# Exploring an antibody interface with a B3 domain

Our target is a TF-B3 domain-containing protein from Saliceae, possibly just one domain of it. The site combines helical segments with neighbouring strands, where hydrophobic side chains lie among charged ones.

Target sequence: MKEVTKTLITSDIERRLLLPENCLKNFPRGRETFLKIRDEDGIVWTFRCRIPPGKHSKPALYGEYWSIFVRKKGLKAGDIIVIVFNNVVAPAAGPGGDHFEIKVKKTSPETRN

Starting antibody Fv: VH: QVQLVQSGAEVKKPGSSVKVSCKASGGSSNNYIISWVRQAPGQGLEWMGWIVPIFDVTNYAQKFQGRVIITADESSNTAYMELNSLKSEDTAVYYCAKKKLIRTVEDVDNSNASGWIWGQGTMVTVSS VL: DIVLTQTPLSLPVSLGDQASISCRSSQSVQDEYGINDFHWYLQKPGQSPKLLIYKVSNRYSGVPDRFSGSGSGTDFTLKISRVEAEDLGVYFCSQQSWSLRITFGAGTKLELK

Computed backbone of the complex, before any changes:
């Protein structure tokens, strides 16, 4: 089972989550899609995802739901997210399998919104 | 199709508080965001903050942090903005505005998902 | 926050004139994927603001084709090819970055000479 761990930087907090180029290789390139990702509380988030054309392009999660997620979880630069690809099915006919999961590891004191 | 109806005009004394309501009718009540924006007489528009009711997440403009409280009651489809410690410069028309959150590729291409639907405004006058 | 500076603040015209309104942002509103969440509103006397142009150049439903928007990054322009009486009022530019922090320009009053 593949997972992605990322330490968040300021641009991930303020604009979009940039993912490694090897992430989502089975997804169509040059298109936008929406990914359903379950958090630790069982809430399913619908993140807008851009996968640029090119073999070495990096996918991004962005849009309104990413911005709301950041605020809901109180994410700051230096915090760690883990995206887990449980039960992933190849995306040829649709979205990747049953669901993805996201976990948050706080590395600083929690702040209020 | 969605309409936003705000509570009526209010006259307040300095140091008091005001709570303006904004009720949505028609349309879906799930994934949306409500903003509050004010306009002093003869002046421009000033964003105060927003709430996403389904997630109970708020965001306030720095100018209003500590004085504004934005809440929502999903069962009555109503949002509220409370502004505390009123001063004469808070005299303004207060607007609520609603926008659907983009959930699908179809929503990205839909012109109605790109802008805000505004309420009629609520005049709040702060005077001794 | 992103500051939007509109020029001019007052634009006297005769009916049938061409009008041009500029809005400059203190930093780029364009994200790495080319998205400019930048809009124009018209407020007629006694009314709430109404959406005129969304995402830089797209006319909202019912907006006449004499209105056009252009620009990217930090510089945006609204043009009216032939001003009609119904076009008089105050025009506002607005941005809503992906963090959803919203700012407005100070407004341009389009009024008769």
């Amino acid at each position: 089972m593949k997972e992605v761990t990322k330490t968040l930087i300021t641009s991930d907090i303020e604009r979009r989550l940039l993912l490694p180029e090897n992430c989502l290789k089975n997804f169509p390139r040059g298109r936008e899609t929406f990914l359903k990702i379950r958090d630790e509380d069982g809430i399913v988030w619908t993140f807008r995802c851009r996968i640029p054309p090119g073999k070495h392009s990096k996918p991004a999660l962005y849009g309104e739901y990413w911005s709301i997620f950041v605020r809901k979880k109180g994410l700051k630069a230096g915090d760690i997210i883990v995206i887990v690809f449980n039960n992933v099915v190849a995306p040829a006919a649709g979205p990747g399998g049953d669901h993805f999961e996201i976990k948050v590891k706080k590395t600083s004191p929690e702040t209020r919104n | 199709q969605v309409q936003l109806v705000q509570s009526g005009a209010e006259v307040k004394k300095p140091g008091s508080s005001v709570k303006v309501s904004c009720k949505a009718s028609g349309g879906s009540s799930n994934n949306y965001i409500i903003s509050w924006v004010r306009q002093a007489p003869g002046q421009g528009l000033e964003w105060m903050g927003w709430i996403v009711p389904i997630f109970d997440v708020t965001n306030y403009a720095q100018k209003f942090q500590g004085r504004v409280i934005i809440t929502a009651d999903e069962s009555s489809n109503t949002a509220y903005m409370e502004l505390n410690s009123l001063k004469s410069e808070d005299t303004a028309v207060y607007y609520c505005a609603k926008k659907k959150l983009i959930r699908t590729v179809e929503d990205v291409d839909n012109s109605n998902a790109s802008g805000w639907i505004w309420g009629q405004g609520t005049m709040v006058t702060v005077s001794s | 926050d992103i500051v939007l500076t509109q020029t001019p603040l007052s634009l006297p015209v005769s009916l049938g004139d061409q009008a041009s309104i500029s809005c400059r942002s203190s930093q780029s509103v364009q994200d790495e994927y080319g998205i400019n969440d930048f809009h124009w509103y018209l407020q007629k006397p006694g009314q709430s603001p109404k959406l005129l142009i969304y995402k830089v150049s797209n006319r909202y439903s019912g907006v006449p084709d004499r209105f056009s928007g252009s620009g990217s990054g930090t510089d945006f322009t609204l043009k009216i090819s032939r001003v009609e009486a119904e076009d008089l009022g105050v025009y506002f530019c607005s941005q809503q970055s992906w963090s959803l922090r919203i700012t407005f320009g100070a407004g341009t009053k389009l009024e008769l000479k």

Nothing here comes from a binding measurement; every structure and outcome is a prediction. Antibody residues carry HC or LC, for heavy or light chain, and unlabelled residues are the target's. Numbering runs sequentially along each chain. We compare each trial with the incumbent, the best design so far.

## 1. LC position 35

We begin in CDR-L1 with LC p.Ile35Asn, where the isoleucine only grazes Arg48.

Predicted binding is improved, and this becomes the incumbent. The asparagine lightly touches Arg48 and Tyr62, while nearby LC Glu32 gains a salt bridge to Arg15. A polar amide may suit this charged edge better, although the benefit could be indirect.

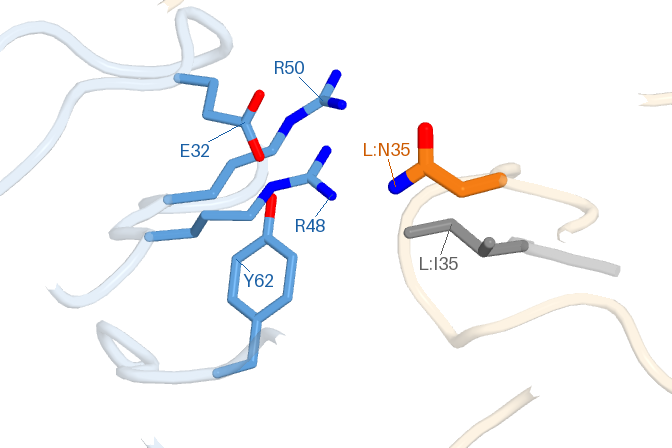
LC p.Ile35Asn beside target Arg48 and Tyr62, with the old side chain gray, the new one orange and target residues blue. Only one of the repeated predictions is pictured each time, with dashes for its possible hydrogen bonds; the text counts only contacts that most of the models share.

## 2. HC positions 55 and 57, LC 35 and 98

In CDR-H2, HC p.Phe55Val replaces a ring lying against Ile43, Trp45, Tyr65 and Ile68, and HC p.Val57Asp changes a contact with Ile68, Arg71 and Lys72. LC p.Asn35Arg alters the residue near Arg48. In CDR-L3, LC p.Trp98Gln replaces a side chain resting on Arg15.

This variant is far less likely to bind, by the model. It has no reliable placement, so we can only speculate: lost hydrophobic surface and a positive charge near Arg48 might each contribute.

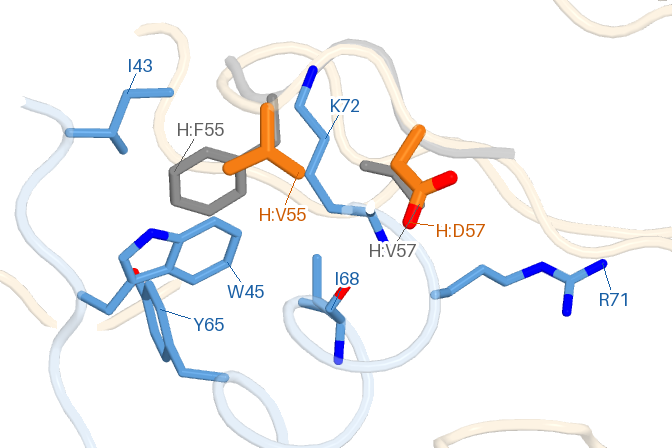
HC p.Phe55Val and p.Val57Asp, laid onto the incumbent's pose near target Trp45, Tyr65, Ile68 and Arg71.

## 3. HC position 57

Now consider HC p.Val57Phe alone. The valine nestles against Ile68, Arg71 and Lys72.

The modelled interaction gets weaker. Phenylalanine keeps Arg71 and Lys72 but loses Ile68, as does HC Leu101. HC Thr58 and HC Asn59 let go of Arg71, though LC Ser99 gains a backbone hydrogen bond to it. The ring probably demands more room than this spot offers.

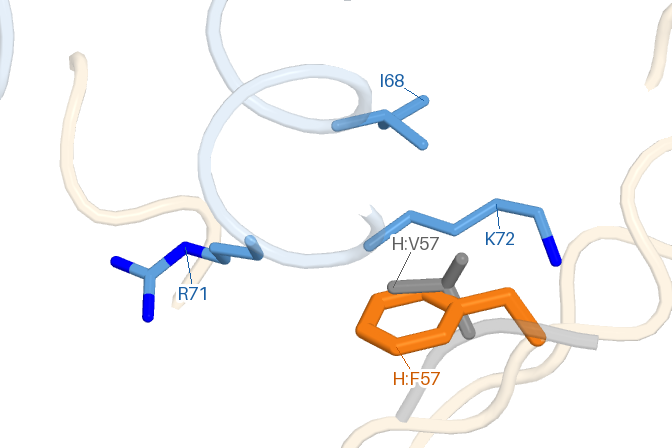
HC p.Val57Phe with target Ile68, Arg71 and Lys72.

## 4. HC position 103, LC 97 to 99

HC p.Arg103Asp reverses a CDR-H3 charge that touches Tyr65 and lies near the positive Lys36. It comes with LC p.Ser97Asp, LC p.Trp98Phe and LC p.Ser99Glu. The first of these positions has no stable contact, the tryptophan meets Arg15 and bonds to Ser67 through backbone, and the last brushes Ser67.

The modelled interaction gets stronger, and we carry all four mutations forward. HC Asp103 contacts Thr46 and hydrogen-bonds to Tyr65. LC Phe98 keeps the backbone bond and settles against Ile13, Glu14, Arg15, Trp66 and Ser67. LC Asp97 and LC Glu99 make little or no contact, while HC Trp50 now reaches Arg71. Relieved repulsion and a better-seated ring are plausible reasons, but we cannot separate them.

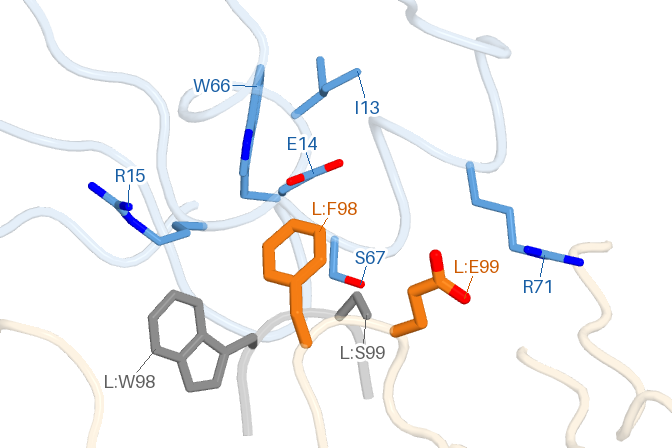
LC p.Trp98Phe and p.Ser99Glu near target Ile13, Arg15, Trp66, Ser67 and Arg71.

## 5. LC position 99

Next is LC p.Glu99His, at a residue that skims Ser67 and Arg71.

Predicted binding is essentially unchanged, so the incumbent stays. Histidine makes only glancing contact with Ile13 and Ser67, suggesting that the negative charge matters little here.

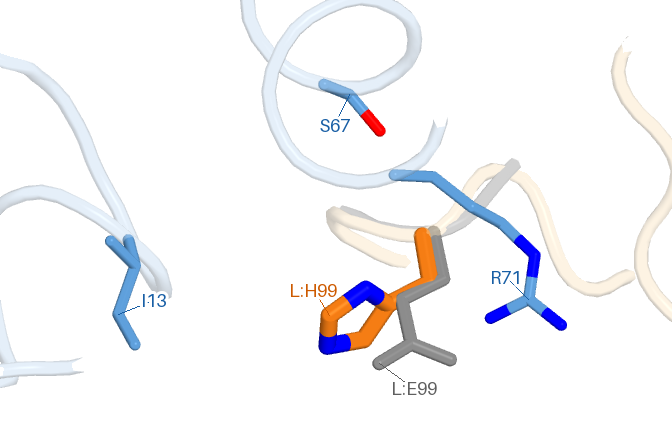
LC p.Glu99His with target Ile13, Ser67 and Arg71.

## 6. HC positions 52 and 101, LC 33 and 98

HC p.Val52Phe and HC p.Leu101Ile change residues touching Ile68; the leucine also meets Glu64 and Tyr65. LC p.Tyr33His alters a contact with Arg50 and Tyr62, and LC p.Phe98Asn replaces the ring beside Trp66.

Predicted binding is reduced. LC Asn98 keeps the backbone bond but none of the ring's packing. HC Phe52 still touches Ile68, but HC Ile101 and HC Phe55 do not, and LC His33 loses Arg50. Thinner hydrophobic packing is a likely cause, though no single mutation can be blamed.

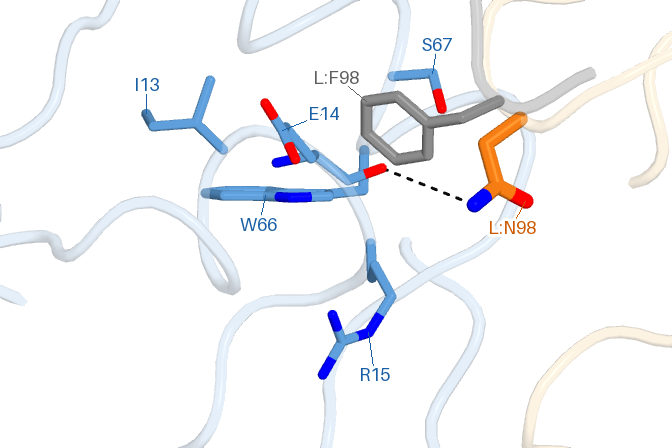
LC p.Phe98Asn with target Ile13, Glu14, Arg15, Trp66 and Ser67.

## 7. HC positions 31, 101 and 102, LC 99

HC p.Asn31Thr changes a hydrogen-bond partner of Tyr65. HC p.Leu101Phe replaces the leucine spanning Glu64, Tyr65 and Ile68, and HC p.Ile102Phe a residue against Phe34 and Glu64. LC p.Glu99Phe, near Ser67, completes the set.

By the model, this design is about as likely to bind as the incumbent, which we keep. HC Thr31 and HC Phe101 preserve their predecessors' contacts, and LC Phe99 reaches Glu14. However, HC Phe102 loses Glu64, and the salt bridge from HC Lys99 to Glu64 disappears. Gains and losses may cancel.

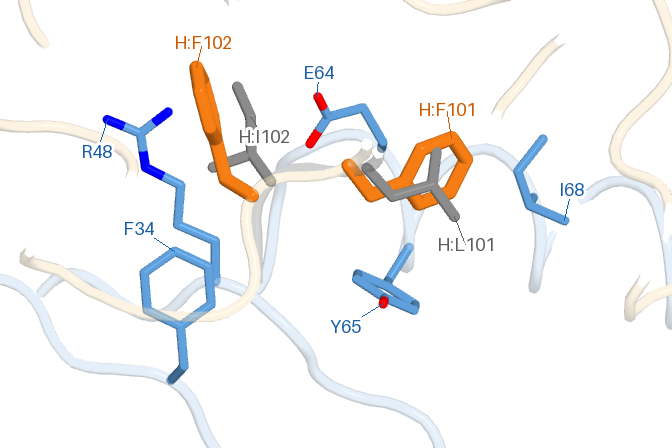
HC p.Leu101Phe and p.Ile102Phe near target Phe34, Glu64, Tyr65 and Ile68.

## 8. HC positions 101 and 104, LC 32 and 100

HC p.Leu101Val shortens that same leucine, and HC p.Thr104Asp changes a residue grazing Phe34. LC p.Glu32Ser replaces the salt-bridge partner of Arg15 and Arg16, while LC p.Leu100Arg alters a contact with Glu64 and Ile68.

The result is a weaker modelled interaction. HC Val101 no longer reaches Glu64, HC Asp104 stays peripheral, and LC Ser32 hardly engages the arginines. LC Arg100 forms a salt bridge with Glu64 but gives up Ile68. The new charge pairing apparently cannot offset the combined losses.

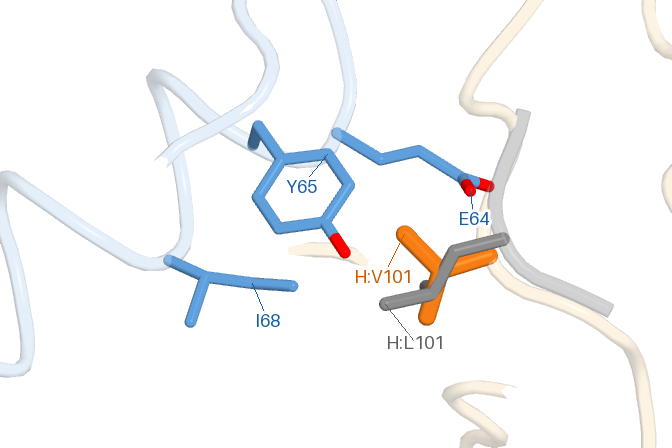
HC p.Leu101Val with target Glu64, Tyr65 and Ile68.

## 9. HC positions 52, 55 and 59, LC 35

HC p.Val52Phe, beside Ile68, is now paired with HC p.Phe55Met in the patch around Trp45 and Tyr65. HC p.Asn59Asp changes a hydrogen-bond partner of Arg71, and LC p.Asn35Asp the residue near Arg48.

The model makes this variant less likely to bind. The aspartates form salt bridges with those arginines, and HC Phe52 adds Tyr65. Yet HC Met55 loses Tyr65 and Ile68, and CDR-H3 loosens its hold on the same helical segment. Disturbed central packing may outweigh the added salt bridges.

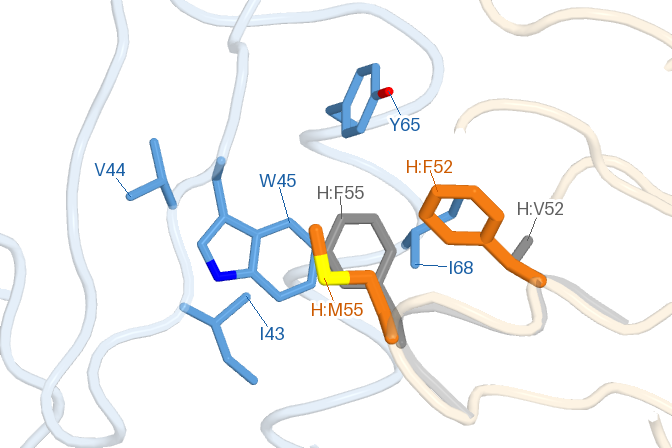
HC p.Phe55Met and p.Val52Phe near target Ile43, Trp45, Tyr65 and Ile68.

## 10. LC position 33

What happens with LC p.Tyr33Ala? The tyrosine rests against Arg50 and Tyr62.

We see no appreciable change in predicted binding, and the incumbent remains. Alanine loses Arg50 but still touches Tyr62, which LC Glu32 now contacts too. The ring seems dispensable, perhaps because its neighbour compensates.

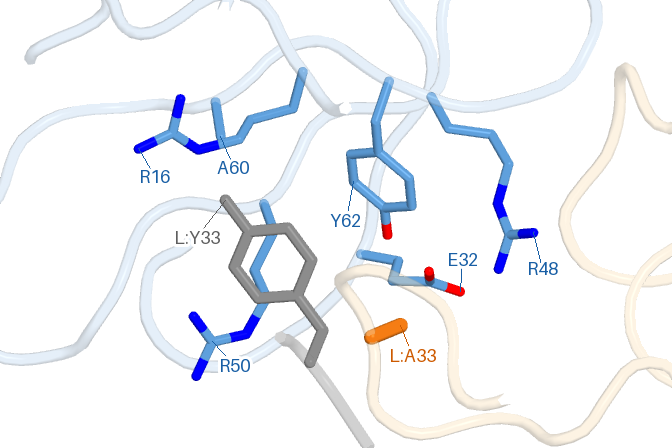
LC p.Tyr33Ala near target Arg50 and Tyr62.

## 11. HC positions 55, 103 and 108, LC 35

HC p.Phe55Ile replaces the ring between Trp45 and Ile68, and HC p.Asp103Phe the residue touching Thr46 and bonding to Tyr65. HC p.Val108Trp enlarges a contact with Phe34 and Arg48, while LC p.Asn35Leu changes the amide near Arg48 and Tyr62.

Predicted binding is greatly reduced. HC Ile55 loses Tyr65 and Ile68, and HC Phe103 loses Thr46 and the hydrogen bond. HC Trp108 and LC Leu35 find no new partners, and HC Asn31 stops bonding to Tyr65. Extra hydrophobic bulk seems a poor substitute for a close fit around that tyrosine.

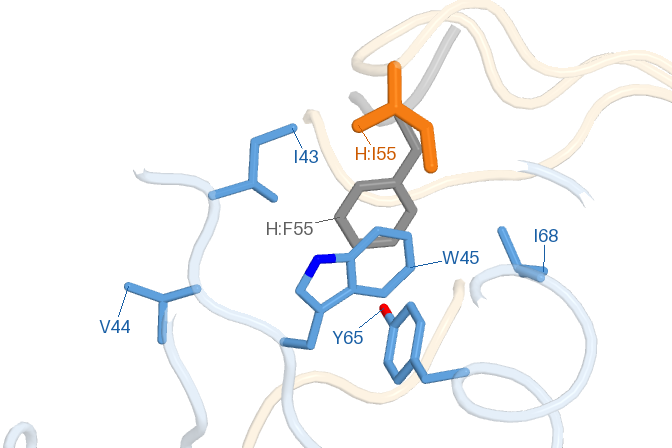
HC p.Phe55Ile near target Ile43, Trp45, Tyr65 and Ile68.

## 12. HC position 52, LC 33, 98 and 100

HC p.Val52Ile and LC p.Leu100Tyr enlarge residues touching Ile68. LC p.Tyr33Glu changes the contact with Arg50 and Tyr62, and LC p.Phe98Pro replaces the residue that lies against Trp66 and bonds to Ser67.

The modelled interaction becomes much weaker, with no trustworthy arrangement of the complex. Proline removes the aromatic ring and constrains the backbone, so it might distort CDR-L3, but the other mutations could contribute too.

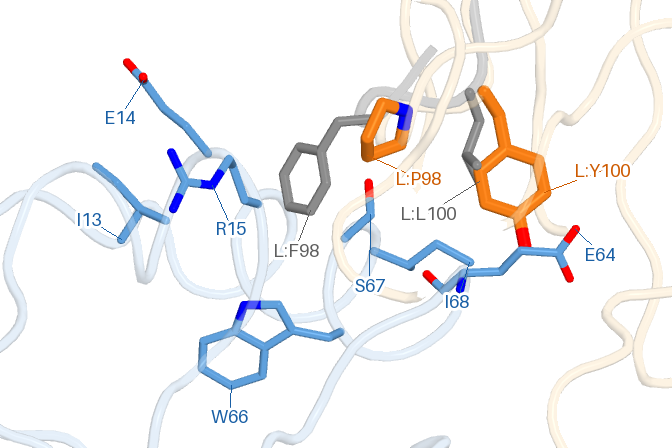
LC p.Phe98Pro and p.Leu100Tyr, laid onto the incumbent's pose near target Glu64, Trp66, Ser67 and Ile68.

## 13. LC position 99

LC p.Glu99Tyr revisits the glutamate lying loosely by Ser67 and Arg71.

Predicted binding holds about level, and we retain the glutamate. Tyrosine merely brushes Ile13, Glu14 and Ser67. As with histidine, the side chain probably sits too far out to matter much.

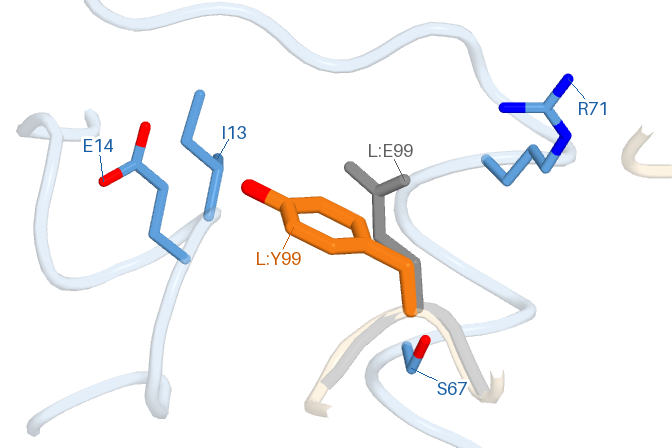
LC p.Glu99Tyr with target Ile13, Glu14, Ser67 and Arg71.

## 14. HC positions 55 and 99, LC 32 and 33

HC p.Phe55Tyr adds a hydroxyl to the ring beside Trp45. HC p.Lys99His changes the salt-bridge partner of Glu64, and LC p.Glu32Gln that of Arg15 and Arg16. LC p.Tyr33Leu alters the contact with Arg50 and Tyr62.

By the model, binding becomes less likely. HC Tyr55 keeps the ring's contacts and adds a hydrogen bond to the Val44 backbone, while LC Leu33 retains only Tyr62. HC His99 hydrogen-bonds to Glu64 and LC Gln32 touches Arg15, but their salt bridges are gone. Lost charge pairing is a plausible explanation, though it is not tested alone.

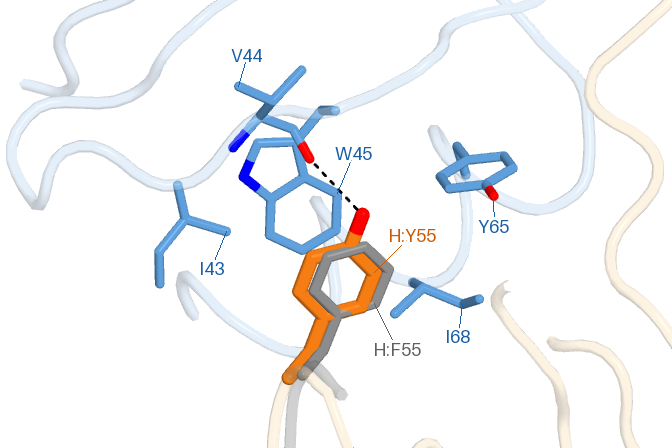
HC p.Phe55Tyr near target Val44, Trp45, Tyr65 and Ile68.

## What the predictions favor

The best design comes from trial 4, and its predicted binding is greatly improved over the start, with a confidently modelled interface. It carries HC p.Arg103Asp together with LC p.Ile35Asn, p.Ser97Asp, p.Trp98Phe and p.Ser99Glu.

Final design: VH: QVQLVQSGAEVKKPGSSVKVSCKASGGSSNNYIISWVRQAPGQGLEWMGWIVPIFDVTNYAQKFQGRVIITADESSNTAYMELNSLKSEDTAVYYCAKKKLIDTVEDVDNSNASGWIWGQGTMVTVSS VL: DIVLTQTPLSLPVSLGDQASISCRSSQSVQDEYGNNDFHWYLQKPGQSPKLLIYKVSNRYSGVPDRFSGSGSGTDFTLKISRVEAEDLGVYFCSQQDFELRITFGAGTKLELK

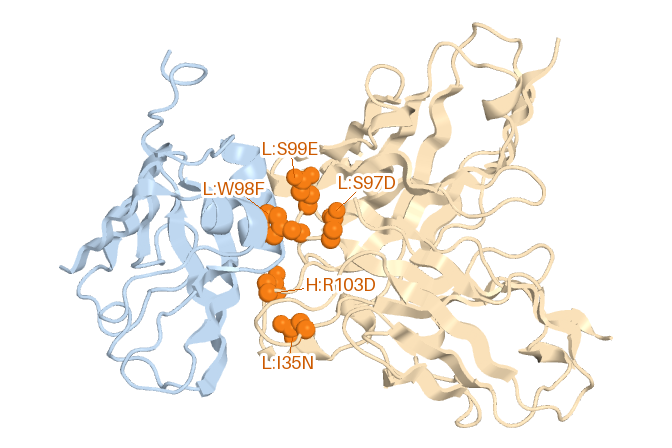
The whole final complex, with the target pale blue, the antibody pale orange and side chains that differ from the start as orange spheres.

The predictions favor close packing around the target's Tyr65 and Ile68: an aromatic ring at HC 55, a compact valine at HC 57, and leucine or possibly phenylalanine at HC 101. They also favor phenylalanine at LC 98, against Ile13 and Trp66, with the backbone bond to Ser67 intact.

Around this core, the preferred pattern is polar. HC Lys99 pairs with Glu64, LC Glu32 pairs with Arg15 and Arg16, HC Asp103 bonds to Tyr65, and LC Asn35 lies near Arg48. LC 99 tolerates varied side chains, and LC 33 accepts alanine.

Much of this rests on grouped mutations, so the cautions are tentative. The predictions argue against a bulky ring at HC 57, removing the rings at HC 55 or LC 98, and giving up hydrophobic packing to gain a salt bridge.